A tryptophan on one helix of the target, a PIN domain-containing protein, sat among leucine, methionine and valine side chains in a largely hydrophobic site with charged edges. Both helices of a 63-residue minibinder rested against it.

Target sequence: MTDDIFLLDTNIISNSSKRRPHPKVSEWLMAQSRVAIPFAVMLEVETGIAEKHRSDPEKAEALWEWMDQLLDTEFEYPAPTPQVARLLAKLICCRPLTQLWLANPKADNKKPGQDLFIAATSIVYDMPIATLNARDFELIDGFFPLPGVYNPAFEVWAVARCKVAARADRTLAVKVA

Starting binder: SKKEKRALRIRLLILFFRLAFAIAEYRRNKDNGDVDDEDEKEYQEELEEVIDEIAETFKKLKQ

A model of the two together, with the target as the first chain:
Amino acid sequence: MTDDIFLLDTNIISNSSKRRPHPKVSEWLMAQSRVAIPFAVMLEVETGIAEKHRSDPEKAEALWEWMDQLLDTEFEYPAPTPQVARLLAKLICCRPLTQLWLANPKADNKKPGQDLFIAATSIVYDMPIATLNARDFELIDGFFPLPGVYNPAFEVWAVARCKVAARADRTLAVKVA
Amino acid sequence: SKKEKRALRIRLLILFFRLAFAIAEYRRNKDNGDVDDEDEKEYQEELEEVIDEIAETFKKLKQ
């Protein structure tokens, strides 16, 4: 049991919406007392409602009314503040991480830079990341230490939980001595 | 209970994302010319099912 507020990678929520979701992931998510929803995840949801509005305005307006009620609850919505923007810029300009920022034309329509945005938010807000695919976050952690990366499907910390207050300046890249 | 209402709110988040994913996938398939009349019908049925589940879940929240 942890009192951490997890920042949810998109695949945690998308897996839970599948016809046959991973049961450990679904159980873990339903057991959380509070979670944080990244801006990019909210953008995907709102884009879907806005697209529905083009074909069925009455249904989309009902969905927005329901979304407003959901937004007025205990979920956290960490904002893309100037501090997040400064850190994200440092991530973008880190050469080994450039591939995570640039569009991949063979990708399955994932938006470029989503992992970098989530990582910057995680660091600024001291929110460990929950994800089913820790590989890219492990790469980021090697340069900008993350406060944790947890995979609930395997019940493991791919990056150990480390609170921001226990680390030196988290807005600077780790320099290999 | 507070725990039950928390679970319903997480359920709503999941349902909204399920809606968004279905719409994005349909749009992608339509742009690629991969949507026939059966695909269109299945898409609309999936959307109505998800929207109905959102409405039902909010009713439970209001109890």

All structures and effects on binding were computed with a model, and none was measured. The binder's first helix made most of the contacts, while its second lay along the target's Lys59, Leu63, Trp66 and Gln69.

The first variant paired the binder swaps L12F and F58Y, and it ranked lower than the start. Phe12 reached the target's Trp66 as well as Leu70, while Tyr58 kept the old contacts with target Trp66 and Gln69. The binder's Phe16 lost target Leu70, suggesting that the added bulk displaced existing packing.

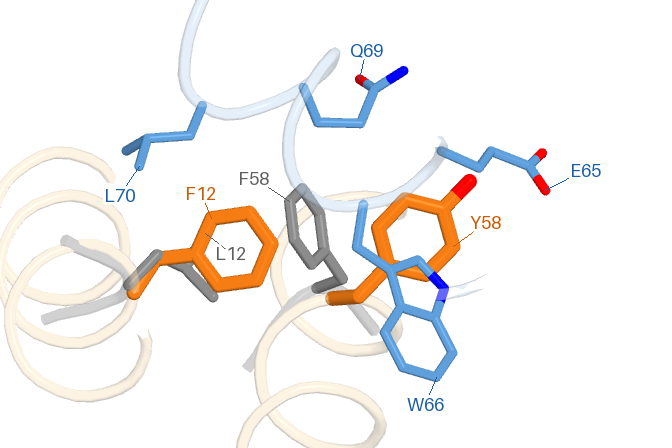
L12F and F58Y near target Trp66, Gln69 and Leu70, with old side chains in gray, new ones in orange and target residues in blue. Throughout, dashed lines are the polar contacts of just the one model drawn; some don't hold up in repeat predictions, and the text doesn't count them.

With L19T and I54W, predicted binding was far weaker. The binder's Leu19 had rested on target Leu63, and its Ile54 on target Trp66. The variant could not be placed reliably, so lost hydrophobic surface and crowding by the new tryptophan are only possible causes.

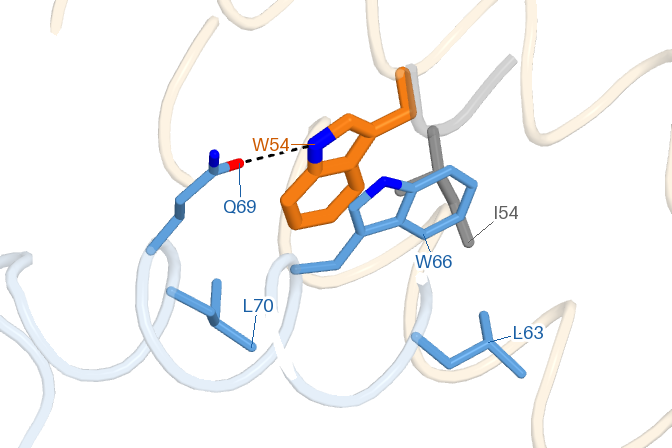
I54W beside target Leu63, Trp66 and Leu70.

E48Y with I51P ranked far below the start. Binder Glu48 had formed a salt bridge with target Lys59, and binder Ile51 had touched that lysine and target Leu63. No dependable binding arrangement emerged, perhaps because proline, lacking a backbone NH, disrupted the second helix.

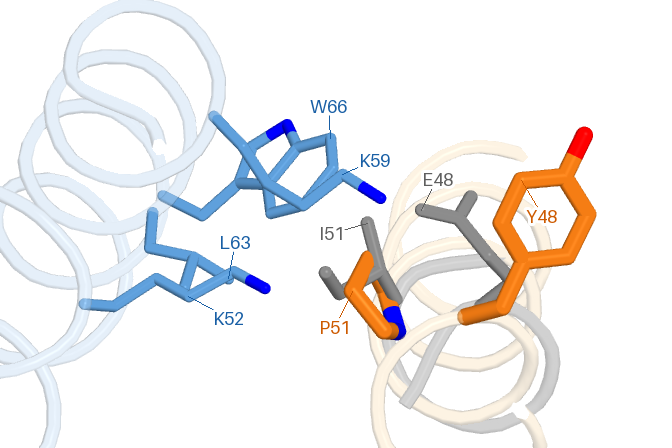
E48Y and I51P near target Lys52, Lys59 and Leu63.

F17Y, in the first helix, was predicted to strengthen binding. The ring kept its contacts with the target's Thr10, Ile13, Ser14 and Val45 and gained a hydrogen bond to target Glu44. Tyrosine apparently suited a partly nonpolar pocket with a carboxylate at its edge. This became the best design so far.

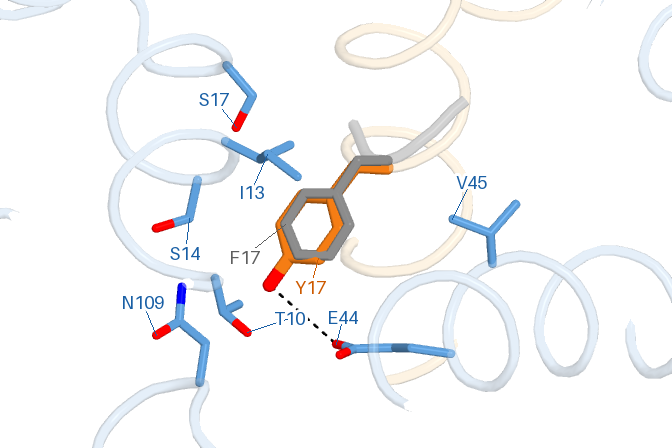
F17Y among target Thr10, Ile13, Ser14, Glu44 and Val45.

On that background, A20E made predicted binding much weaker. The small alanine had sat against target Val45; glutamate also reached target Gly48 and Glu44. Forcing a larger, negative side chain next to another carboxylate probably explained the drop.

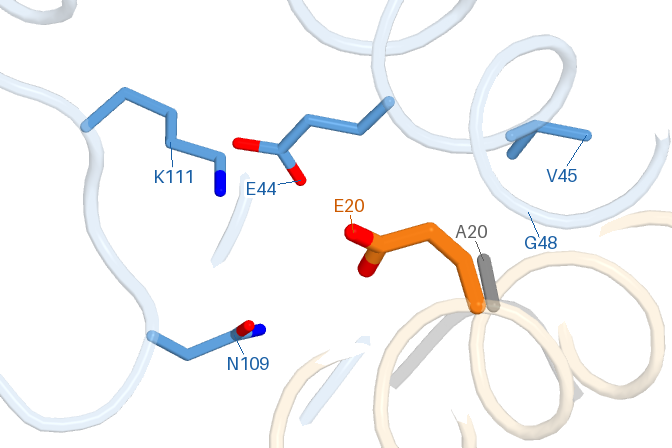
A20E facing target Glu44, Val45 and Gly48.

A variant carrying I14L and L47V ranked higher. Leu14 retained the target's Ser16, Ser17 and Leu29 and added its Ile13, while Val47 settled against target Lys52, which leucine had only grazed. Either closer fit could have been responsible, and both swaps were carried forward with F17Y.

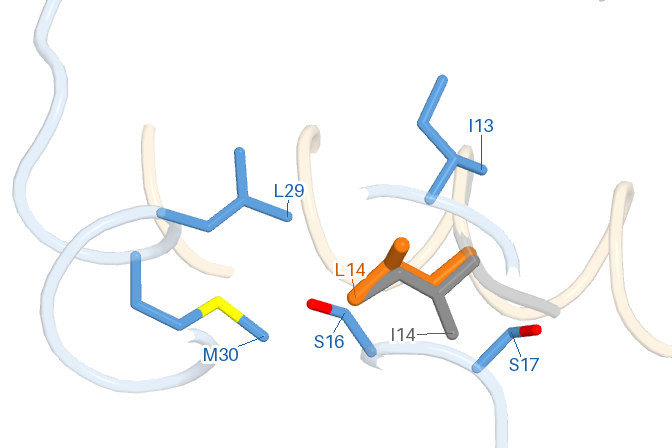
I14L beside target Ile13, Ser16, Ser17 and Leu29.

Together, F16M and I23M were predicted to weaken binding. Met16 still met the target's Leu63, Trp66 and Met67 but lost its Val45, Ile49 and Leu70, while Met23 added target Lys52. A slender methionine probably could not cover the hydrophobic patch that the ring had spanned.

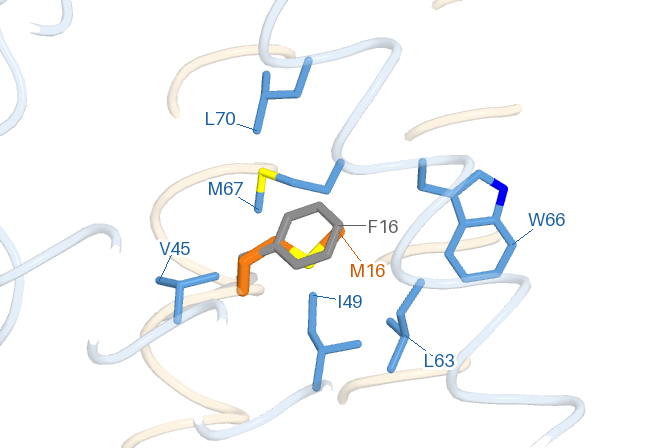
F16M amid target Val45, Ile49, Leu63, Trp66, Met67 and Leu70.

Combining L12F with L14V gave a variant inferior by the score. Phe12 again reached target Trp66, but the shorter Val14 let go of target Ile13 and Leu29, and the binder's Arg9 lost packing against target Leu70 and Glu74. Either swap may have contributed.

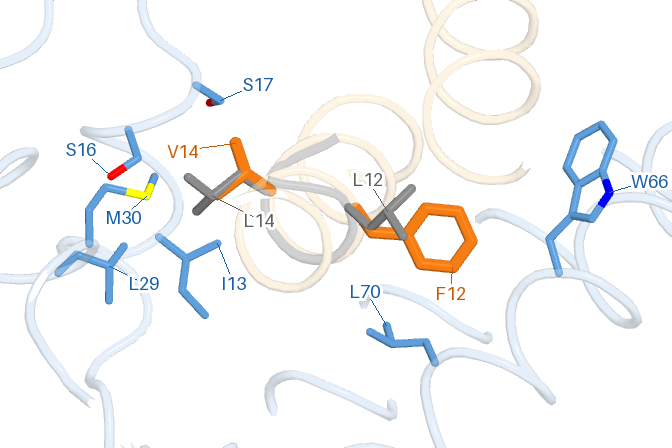
L12F and L14V with target Ile13, Leu29, Trp66 and Leu70.

E46W and E48W, both in the second helix, ranked lower as a pair. Binder Glu46 had brushed target Arg19, and binder Glu48 had formed salt bridges with target Lys52 and Lys59. Neither tryptophan found a lasting partner, so charge pairing seemed to have been given up for nothing.

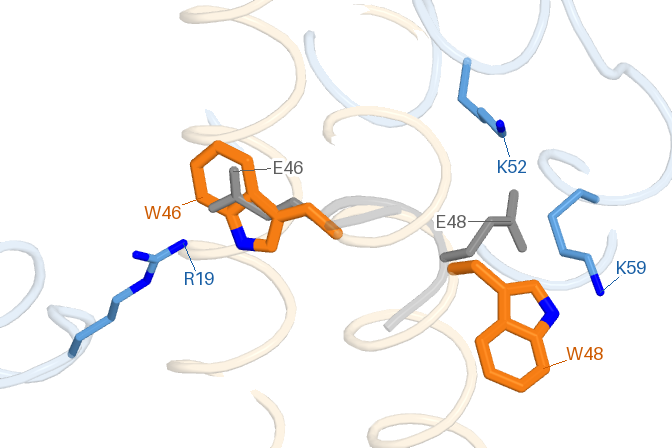
E46W and E48W near target Arg19, Lys52 and Lys59.

R11Q left predicted binding essentially unchanged. Arginine and glutamine alike only skimmed target Met30, suggesting that this position contributed little. The swap was not kept.

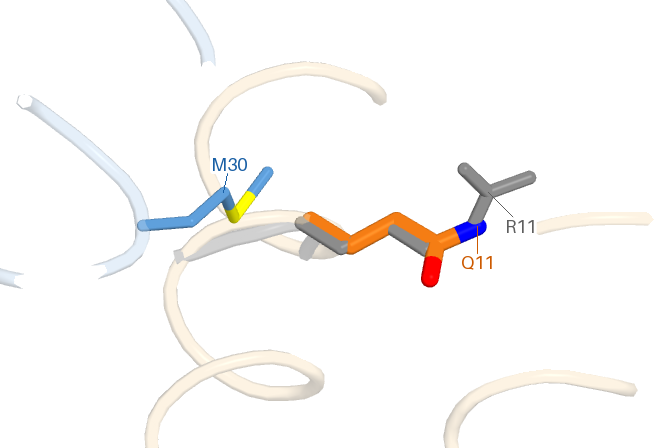
R11Q beside target Met30.

Predicted binding was far weaker with R9Y and Y17L. Tyr9 preserved much of arginine's packing but lost the salt bridge to target Glu74. Leu17 touched only target Thr10, without the ring's broad contacts or the hydrogen bond to target Glu44. Two polar anchors vanished together, so their separate costs remained unknown.

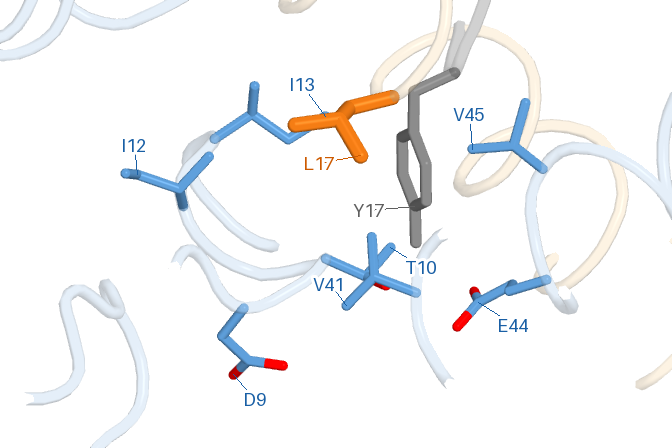
Y17L near target Thr10, Ile13, Val41, Glu44 and Val45.

L12Y alone ranked below the best design so far. Where leucine had touched just target Leu70, tyrosine added target Trp66 and Gln69 and a hydrogen bond to the tryptophan's backbone. However, the binder's Arg9 lost its salt bridge to target Glu74. Every variant with a ring at position 12 cost Arg9 some contact, suggesting that bulk there disturbed its neighbor one helical turn away.

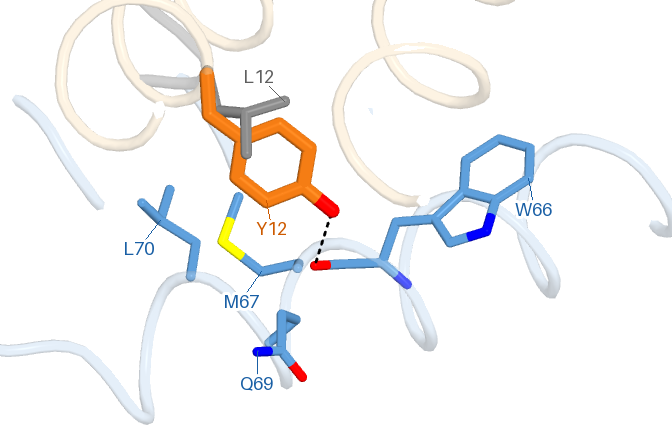
L12Y beside target Trp66, Gln69 and Leu70.

F58I with K62N, near the end of the second helix, was superior by the score. Ile58 lay against target Trp66 and Gln69 as phenylalanine had, and Asn62 preserved the hydrogen bond to that glutamine. Elsewhere, binder Leu13 gained target Leu70 and binder Ile54 gained target Leu63, while the binder's Phe16 and Tyr17 lost a little packing. These exchanges did not clearly explain the gain. Both swaps joined the best design so far.

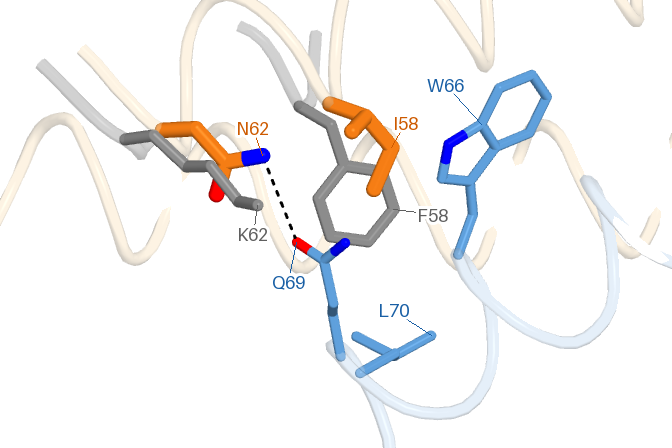
F58I and K62N near target Trp66, Gln69 and Leu70.

I10V combined with L19I was predicted to weaken binding. Val10 kept the same target partners, Leu29, Met30 and Phe75, but Ile19 hardly reached target Leu63, and the binder's Ile54 lost it. Even conservative changes in size or branching can apparently loosen a hydrophobic fit.

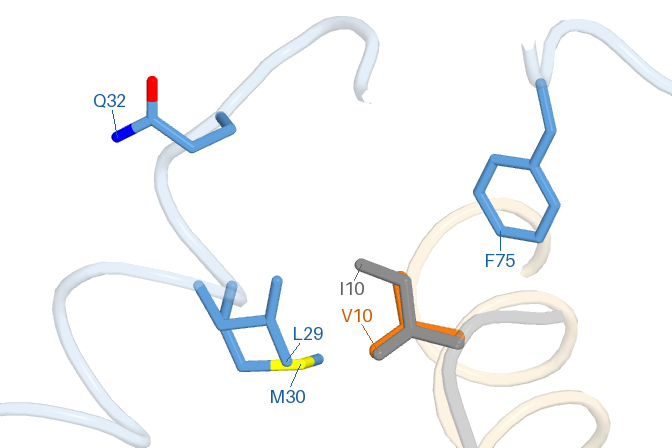
I10V among target Leu29, Met30 and Phe75.

The variant with L14D and Y17N ranked far lower. The binder's Leu14 and Tyr17 had jointly covered target Ile13 and its surroundings, and their replacements yielded no trustworthy complex. Short polar side chains probably could not supply that packing.

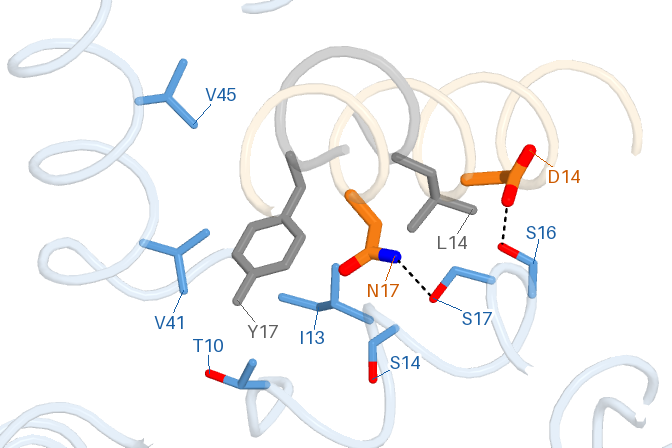
L14D and Y17N near target Thr10, Ile13, Ser17 and Val45.

For I10E with R18P, predicted binding was much weaker. Binder Ile10 had nestled among target Leu29, Met30 and Phe75, and binder Arg18 had donated a hydrogen bond to the backbone of target Ser17. The variant's placement was uncertain, but a charge in a nonpolar pocket and a mid-helix proline were both plausible liabilities.

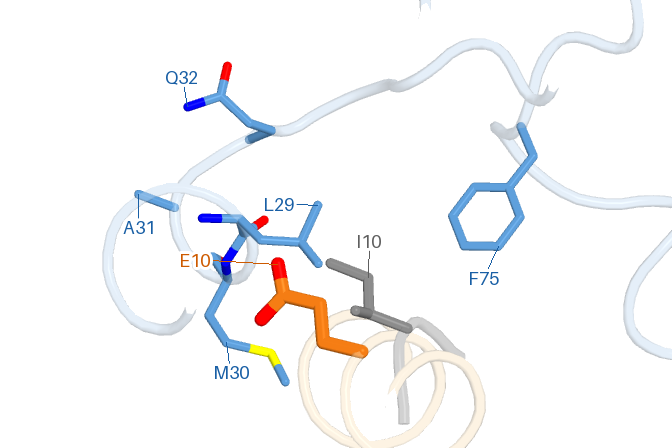
I10E, laid onto the earlier design's pose, near target Leu29, Met30 and Phe75.

F16Y and I51T together ranked lower. Tyr16 formed hydrogen bonds to the backbone of target Leu63 and Met67 but lost target Trp66. Thr51 no longer reached target Leu63, and the binder's Asn62 lost its bond to target Gln69. The new polar contacts seemingly did not repay these losses.

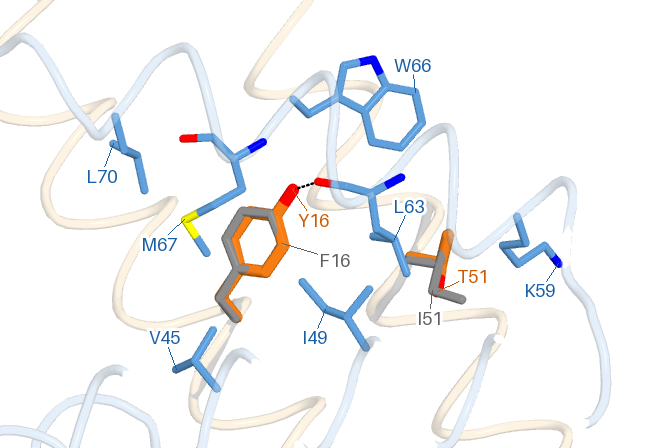
F16Y and I51T with target Lys59, Leu63, Trp66 and Met67.

The best design overall carried I14L, F17Y, L47V, F58I and K62N. It ranked far higher than the start, and its interface was predicted with confidence.

Final binder: SKKEKRALRIRLLLLFYRLAFAIAEYRRNKDNGDVDDEDEKEYQEEVEEVIDEIAETIKKLNQ

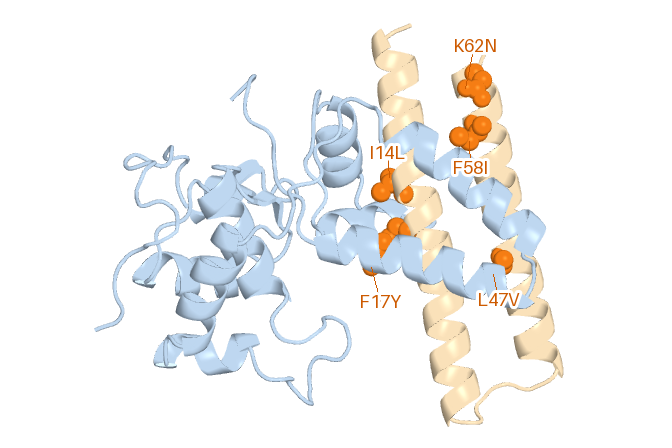
The final complex, with the target in pale blue, the binder in pale orange and side chains that differ from the start as orange spheres.

Against this target, the predictions favored a first helix with a closely fitted hydrophobic face. Binder position 16 did best as phenylalanine, spanning the target's patch from Val45 to Trp66, and position 17 as tyrosine, bonding to target Glu44, the only gain traced to a single swap. Around them, the preferred binder kept Ile10, leucines at 12, 13, 14 and 19, and a small Ala20. Its second helix covered target Leu63 and Trp66 with isoleucines at 51, 54 and 58 and offered Asn62 to target Gln69. At the edges, binder Arg9 and Arg27 paired with target Glu74 and Glu51, and binder Glu46 and Glu49 with target Arg19.

The predictions disfavored a ring at binder position 12 and an acid at 20. On the less certain evidence of paired swaps, they also argued against prolines within the helices, smaller or polar residues on the hydrophobic face, and aromatics in place of salt bridges.